# Mutating a nanobody against a phage integrase family protein

Target, a phage integrase family protein from Bacillota: MANLKSDGKPKPQEVQPVKKSKDIKKIRQYLRGKNNKRDYAIWVCGTNFLLRATDLLKLRWNDVLEDENTFKTHLIIGEQKIDKTARGKINDDVKEALKLYKNNISDFNIENYIFTSRKGDSHITVRSLHKIIKTTLKELGIKGNFGTHTLRKTGAYKIYADNIKDNPAIISYIQKILNHSSKSVTLRYIGIEAEEIDDIFDNIKW

Starting nanobody binder, numbered sequentially along its chain: QVQLQESGGGLVQAGGSLRLSCAASGSITDDNFVGWYRQAPGKQREFVAISRLGVAVYAGSVKGRFTISRDNAKNTVYLQMNSLEPEDTAVYYCNVNFDGTGYWGQGTQVTVSA

Computed backbone of the complex, before any changes:
């Protein structure tokens, strides 16, 4: 059932990224400050790996670790990935977040899921992730329509926002990393309005 | 704050190769966007290549012929240009993004003769 506008028309159901740099900083600081580092690691991995929620939640420690003390250089996702290295690099930001979380795990097993529920060895559900995201953003007073796709969209939007002024080719990079069919699909995915999209293409000059 | 200096340009015959270098005064990591642009006489500056975290994207006109790379230990970005054509004649500019700020070099001339 779709959400409806006050006039009875369906509202857009599109999940948004977090766009403001100060909000992203608030979210990361808030999550990093919690005693349990799991949600911080979810946010950092989600915004860096740009995975779909189901794929993110199925990650195991041996997907990111060579052994208990050594990170892999890259995460490999699926056998048919053409650009596996693009999203799969395990950078310092990811390493820091995962180390903090790993240090909180008393019975560490490299074969376990990274993002586990407290009730068992299974990974948390997409519904639980959705709740974590919505609750976190509500508690911080950050307004918008957020959900599980917010992580991937936020990471992609951050790349766009940091680079678009000096490097309009960044849209092509994001398109490639997300495996989108066109630049227009990519721009809509990261929450860029149709009018703004037209302005970007009309004003690509050097 | 950050300064970029391109080098390696010059005159080359069509079909030849050149390798451009871009030395940065700041530390480059894999997480920084690096790129190359070019501007031919009377034309607008155009995109050539960008790269981050081991992923590169190229302009269609240079794909398969040009390769962007980097050596972070030397704070240097490279552009290997093979199978050069006269249409590749331009001033080539290096670009590096640090924390959302793009920095540009002064450019190096590449001239490809028929």
């Amino acid at each position: 059932m779709a959400n409806l506008k006050s006039d009875g028309k369906p509202k857009p159901q599109e999940v948004q990224p977090v766009k403001k740099s100060k909000d992203i900083k608030k979210i990361r600081q808030y999550l990093r400050g919690k005693n349990n580092k799991r949600d911080y690691a979810i946010w950092v991995c989600g915004t860096n790996f740009l995975l779909r929620a189901t794929d993110l939640l199925k990650l195991r420690w041996n997907d990111v670790l060579e052994d208990e003390n050594t990170f892999k250089t890259h995460l490999i996702i699926g056998e048919q990935k053409i650009d596996k290295t693009a999203r799969g690099k395990i950078n310092d930001d990811v390493k820091e977040a995962l180390k903090l979380y790993k240090n909180n795990i008393s019975d560490f097993n490299i074969e376990n899921y990274i993002f586990t529920s407290r009730k068992g060895d299974s990974h948390i559900t997409v519904r639980s992730l959705h709740k974590i995201i919505k609750t976190t953003l509500k508690e911080l007073g950050i307004k918008g329509n957020f959900g599980t796709h917010t992580l991937r969209k936020t990471g992609a939007y951050k790349i766009y926002a940091d680079n678009i002024k000096d490097n309009p080719a960044i849209i092509s990079y994001i398109q490639k990393i997300l495996n989108h069919s066109s630049k227009s699909v990519t721009l809509r995915y990261i929450g860029i309005e149709a009018e703004e999209i037209d302005d970007i293409f009309d004003n690509i000059k050097w | 704050q950050v300064q970029l200096q391109e080098s390696g340009g010059g005159l080359v015959q069509a079909g030849g190769s050149l390798r451009l270098s871009c030395a940065a005064s700041g530390s480059i990591t894999d997480d920084n966007f690096v790129g190359w642009y070019r501007q031919a006489p009377g034309k607008q500056r155009e995109f050539v290549a960008i790269s981050r975290l081991g992923v590169a994207v190229y302009a269609g006109s240079v794909k398969g012929r040009f390769t962007i790379s980097r050596d972070n230990a030397k704070n240097t970005v490279y552009l290997q240009m093979n199978s050069l054509e006269p249409e590749d004649t331009a001033v080539y500019y290096c670009n590096v993004n640090f924390d959302g700020t793009g920095y540009w070099g002064q450019g190096t001339q590449v001239t490809v003769s028929a």

All structures and binding effects here are computed predictions that would take experiments to confirm.

## Variant 1

Binder L53, in CDR2, only grazes target K89. What does L to F at position 53 do?

Result: Predicted binding is about the same, and the starting design remains the baseline. F53 rests against target A86 and K89. Binder V55 gains target T85 but loses I177, and binder I50 loses target A169, so the gains and losses may cancel.

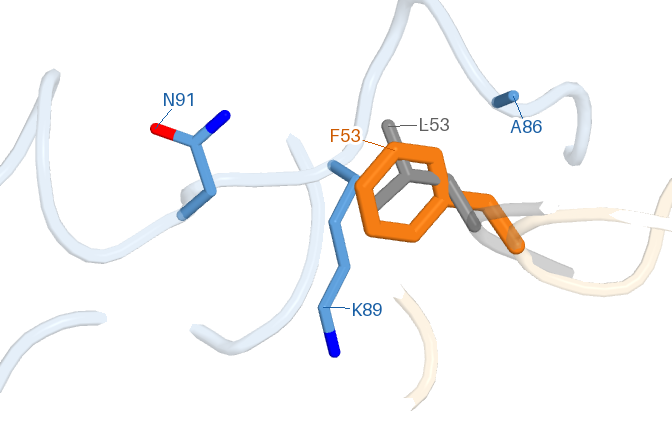
L to F at position 53, with the old side chain gray, the new one orange, and target A86, K89 and N91 blue. Here and below, any dashes link polar atoms that lie close in one sampled model; only those that persist from model to model count as bonds in the text.

## Variant 2

Binder D30 and D31, in CDR1, make no lasting contact with the target. What follows from D to S at position 30 and D to K at position 31?

Result: Predicted affinity falls, so the baseline stays. The variant has no reliable placement on the target. Removing negative charge and adding positive charge near target K89 may be unfavorable.

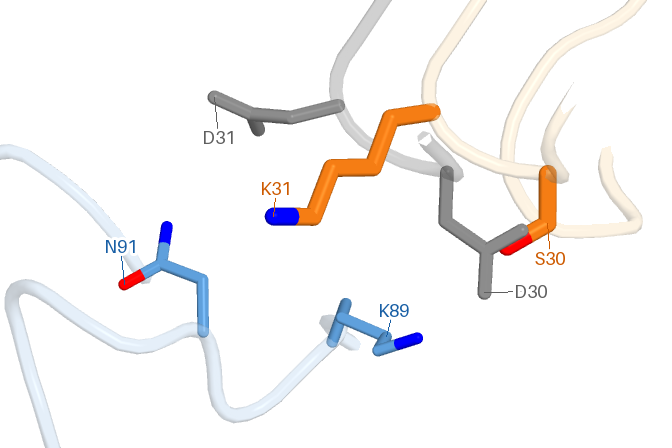
D to S at position 30 and D to K at position 31, with target K89 and N91.

## Variant 3

Binder A56, in CDR2, makes a backbone hydrogen bond to target K176, while binder D99, in CDR3, has no regular partner. How do A to P at position 56 and D to N at position 99 fare?

Result: The predicted effect is positive, and both mutations enter the baseline. P56 keeps the hydrogen bond, N99 still lacks a partner, and binder Y37 gains contact with target P168. Proline may stiffen the loop, or losing a charge may help, but the two effects cannot be separated.

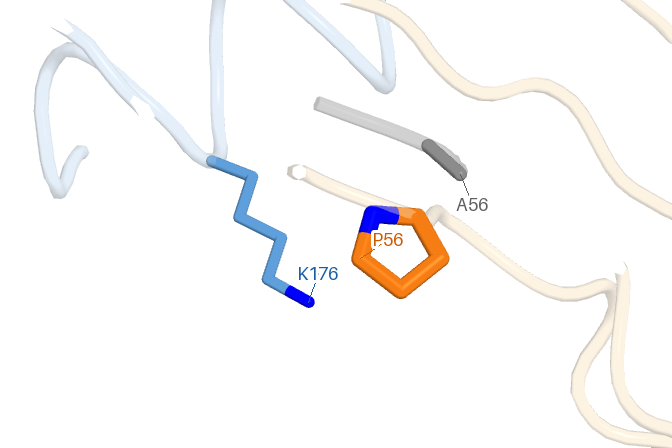
A to P at position 56, with target K176.

## Variant 4

Binder F33, in CDR1, lies against target I159, N163, I170 and Y173; binder I50, in CDR2, meets target A169 and Y173. What happens with F to L at position 33 and I to F at position 50?

Result: Predicted binding is stronger, making this the baseline. L33 touches target N163 and N167, while F50 covers target A169, I170 and Y173. Binder D30 gains a salt bridge to target K89, and binder D31 and Y37 gain hydrogen bonds to target N91 and the D166 backbone, respectively. Binder Y37 loses target P168, and binder V57 loses target S172 and K176. Redistributing bulk may let CDR1 settle closer, though this variant alone cannot credit either mutation.

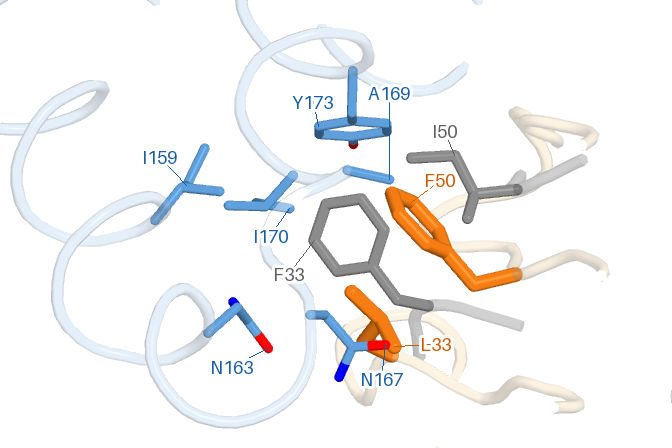
F to L at position 33 and I to F at position 50, with target I159, N163, N167, A169, I170 and Y173.

## Variant 5

The backbone of binder P56 hydrogen-bonds to target K176, and binder N97, in CDR3, bonds to the backbone of target D162. What do P to E at position 56 and N to L at position 97 do?

Result: Predicted affinity falls sharply, and neither mutation is kept. No dependable bound arrangement emerges. Leucine's side chain cannot hydrogen-bond and glutamate lacks proline's rigidity, so either could be responsible.

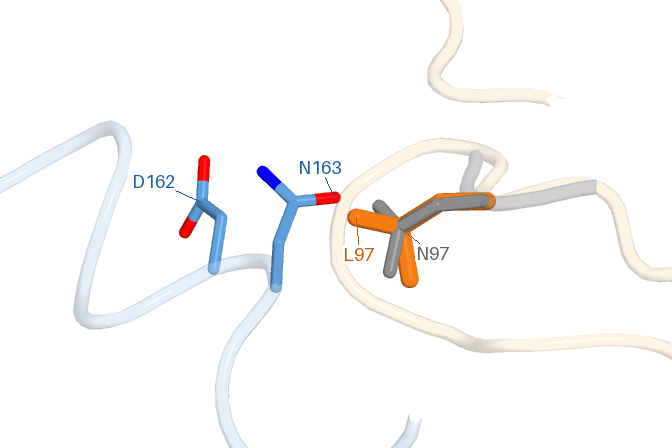
N to L at position 97, overlaid on the earlier design's pose, with target D162 and N163.

## Variant 6

Binder L33 contacts target N163 and N167, and binder L53 now contacts target A86 and K89. How do L to F at position 33 and L to F at position 53 perform?

Result: The variant greatly underperforms in silico, leaving the baseline unchanged. Its placement is uncertain. Since F53 is neutral in variant 1, suspicion falls on F33, which may crowd the interface alongside binder F50.

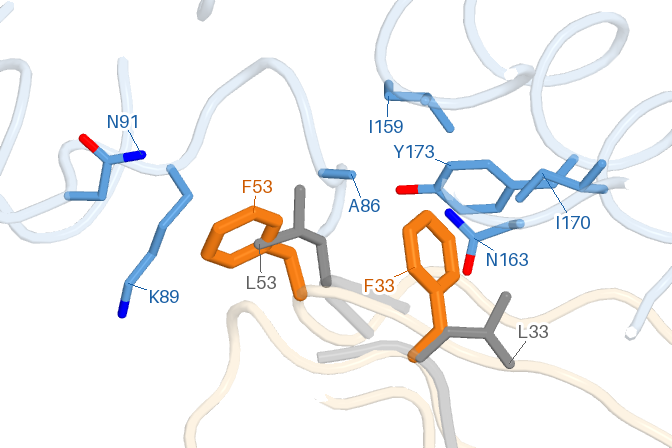
L to F at positions 33 and 53, with target residues including K89, N163, I170 and Y173.

## Variant 7

Binder L33 sits against target N163 and N167. What does L to M at position 33 do on its own?

Result: Predicted binding is much weaker, so leucine stays. M33 keeps target N163 but trades N167 for Y173. Both side chains are hydrophobic, which suggests that leucine's branched shape matters here.

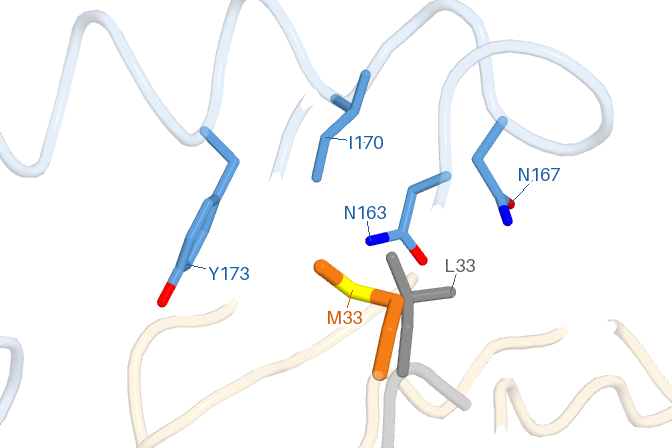
L to M at position 33, with target N163, N167, I170 and Y173.

## Variant 8

Binder D30 forms a salt bridge with target K89, and binder F50 covers target A169, I170 and Y173. What comes of D to N at position 30 and F to Y at position 50?

Result: The pair is predicted to destabilize the complex severely and is dropped. The new contacts cannot be assigned reliably. Asparagine lacks the charge for a salt bridge, and tyrosine may push a hydroxyl into a largely nonpolar patch; either could contribute.

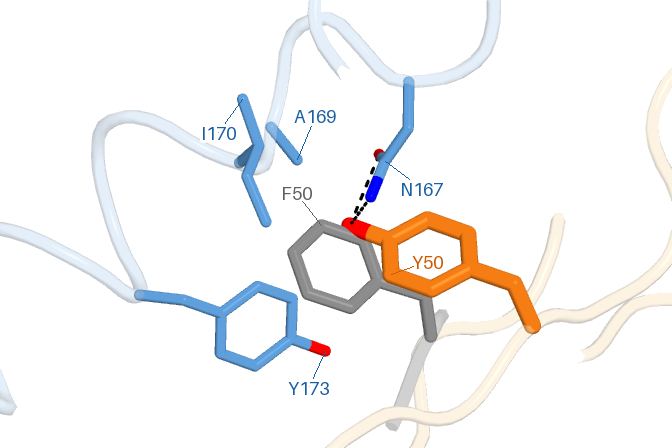
F to Y at position 50, with target N167, A169, I170 and Y173.

## Variant 9

Binder L53 leans on target A86 and K89, while binder N97 hydrogen-bonds to the target D162 backbone. What is the effect of L to S at position 53 and N to H at position 97?

Result: The predicted effect is strongly negative, and the baseline holds. No clear binding position is found. Serine may be too small to replace leucine's packing, and histidine may not reproduce asparagine's bonding geometry.

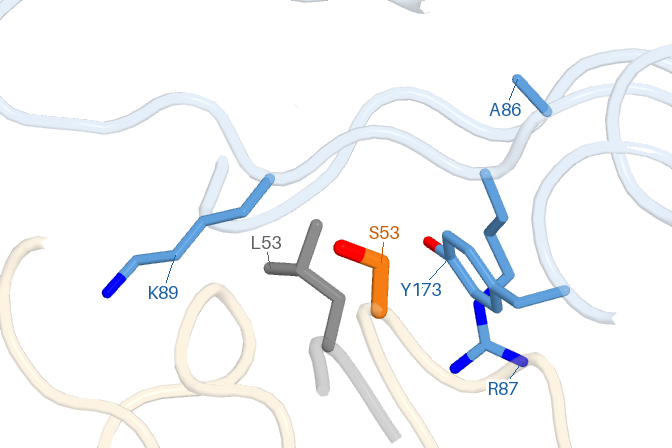
L to S at position 53, with target A86, R87, K89 and Y173.

## Variant 10

Binder N97 bonds to the backbone of target D162, a residue that binder G100, also in CDR3, just brushes. What about N to Y at position 97 and G to A at position 100?

Result: Predicted affinity falls steeply, so both mutations are left behind. The variant's orientation is unresolved. Every replacement of N97 so far accompanies a large loss, suggesting that a compact amide suits this site, although each comes with a second mutation.

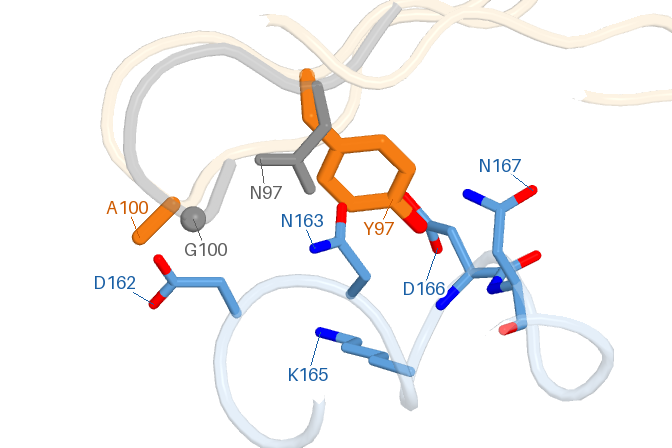
N to Y at position 97 and G to A at position 100, overlaid on the earlier design's pose, with target D162, N163, K165, D166 and N167.

## Variant 11

Binder L33 touches target N163 and N167; binder G102, in CDR3, skims target D166. How do L to V at position 33 and G to M at position 102 fare?

Result: Predicted binding is far weaker, and the baseline is retained. V33 reaches only target N163, while M102 meets target D166 and N167. Binder V57 gains target S172, and binder N97 gains a hydrogen bond to target N163. However, binder N95 loses its hydrogen bond to target N167, and binder W104 loses target D166. Valine may be too short, or methionine may displace useful neighbors.

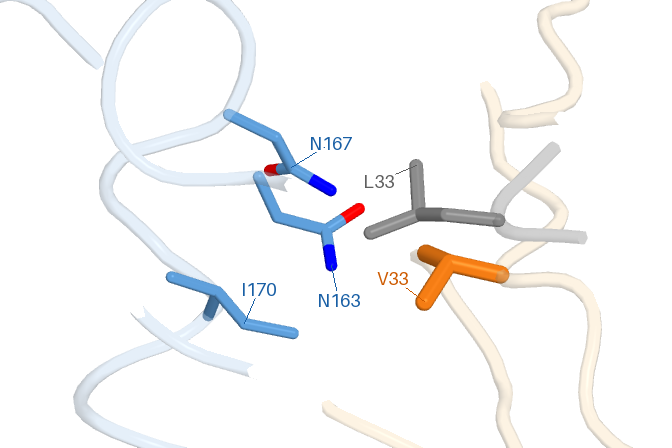
L to V at position 33, with target N163, N167 and I170.

## Variant 12

Binder F50 spans target A169, I170 and Y173. What happens with F to I at position 50, which restores the starting residue?

Result: Predicted affinity rises, and this becomes the baseline. I50 touches only target A169, but binder L33, V57 and N97 gain packing against target I170, S172 and N163, respectively. Binder V55 loses target A86. The smaller side chain may let its neighbors seat better. This design differs from variant 3 only by L33, so leucine appears to drive the gain in variant 4.

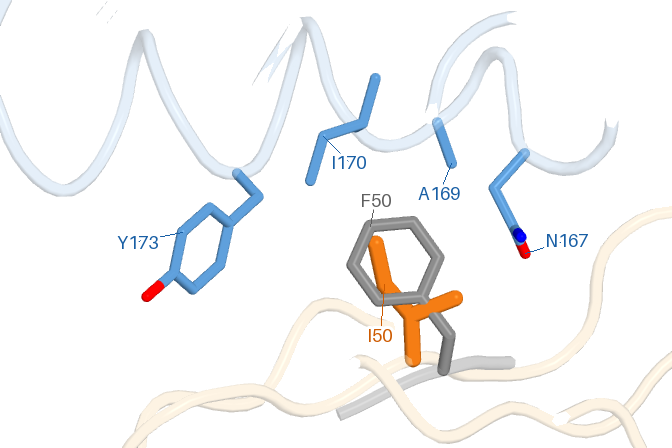
F to I at position 50, with target N167, A169, I170 and Y173.

## Variant 13

Binder I50 touches target A169. Binder R52, in CDR2, lies against target I159 and Y173 and makes a backbone hydrogen bond to the latter. What do I to W at position 50 and R to K at position 52 do?

Result: The variant underperforms in silico by a wide margin and is not kept. It has no well-defined bound structure. Tryptophan may be too bulky, consistent with variant 12, while lysine keeps the charge but lacks arginine's flat packing surface.

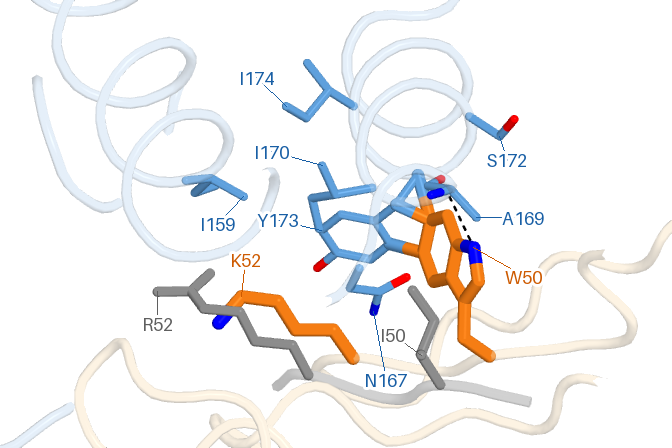
I to W at position 50 and R to K at position 52, with target residues including I159, A169, I170 and Y173.

## Variant 14

Binder R52 engages target I159 and Y173, and binder G100 lightly touches target D162. What follows from R to A at position 52 and G to Y at position 100?

Result: The mutations are predicted to destabilize the complex greatly, so the baseline stands. The contacts are too uncertain to show why. Alanine may forfeit arginine's packing, or tyrosine may not fit where glycine does.

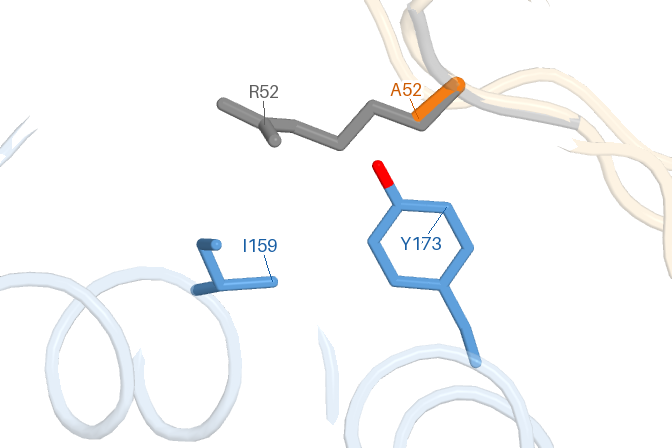
R to A at position 52, overlaid on the earlier design's pose, with target I159 and Y173.

## Variant 15

Binder L33 now nestles against target N163, N167 and I170. What does L to D at position 33 do?

Result: The predicted effect is strongly negative, and leucine remains. The variant finds no convincing placement. Burying a charge beside hydrophobic target I170 is a likely cost.

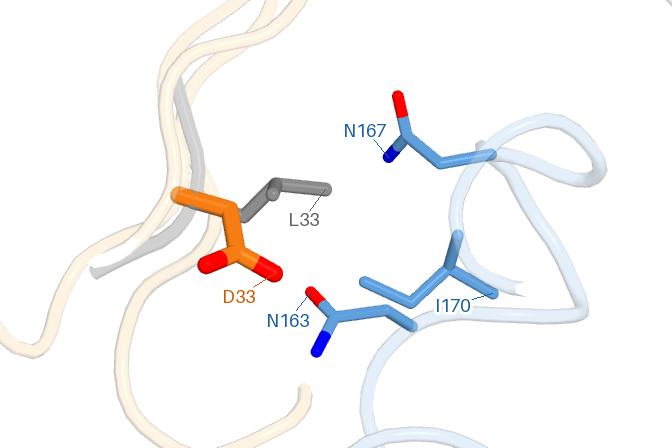
L to D at position 33, overlaid on the earlier design's pose, with target N163, N167 and I170.

## The final design

Variant 12 is the best overall, with far stronger predicted binding than the start. It carries F to L at position 33, A to P at position 56 and D to N at position 99.

Final sequence: QVQLQESGGGLVQAGGSLRLSCAASGSITDDNLVGWYRQAPGKQREFVAISRLGVPVYAGSVKGRFTISRDNAKNTVYLQMNSLEPEDTAVYYCNVNFNGTGYWGQGTQVTVSA

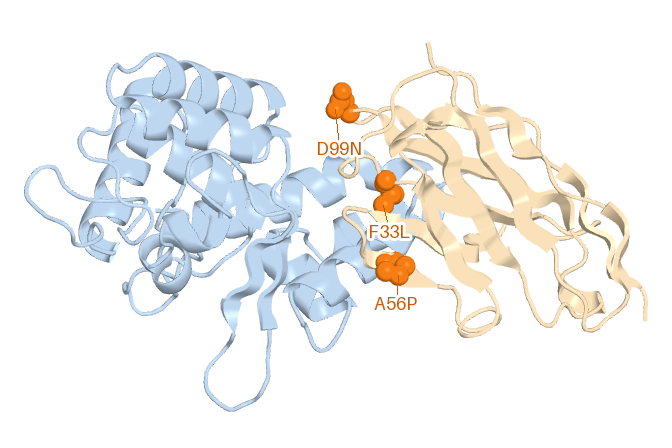
The whole final complex, with the target pale blue, the binder pale orange and side chains that differ from the start as orange spheres.

## What the predictions favor

The modelled interface centers on the largely helical target stretch from I159 to I177. The clearest preference is for leucine at binder position 33, against target N163, N167 and I170. It outperforms phenylalanine, methionine and aspartate in silico. At binder position 50, beside target A169, isoleucine is favored over phenylalanine even though the ring touches more of the target.

Around this core, binder R52, V55 and V57 pack against target Y173, and the backbone of binder P56 bonds to target K176. Binder Y37 and N95 offer hydrogen bonds to target N167, as binder N97 does to the target D162 backbone. The binder's framework F47 and W104 rest on target A169 and D166, while its acidic D30 and D31 pair with target K89 and N91.

The predictions favor keeping those acids, the arginine at binder position 52, the small amide at 97 and the glycines at 100 and 102, though this evidence comes from paired mutations. They argue against aromatic bulk at binder positions 33 and 50, negative charge at 33, and extra contacts gained at the expense of existing hydrogen bonds.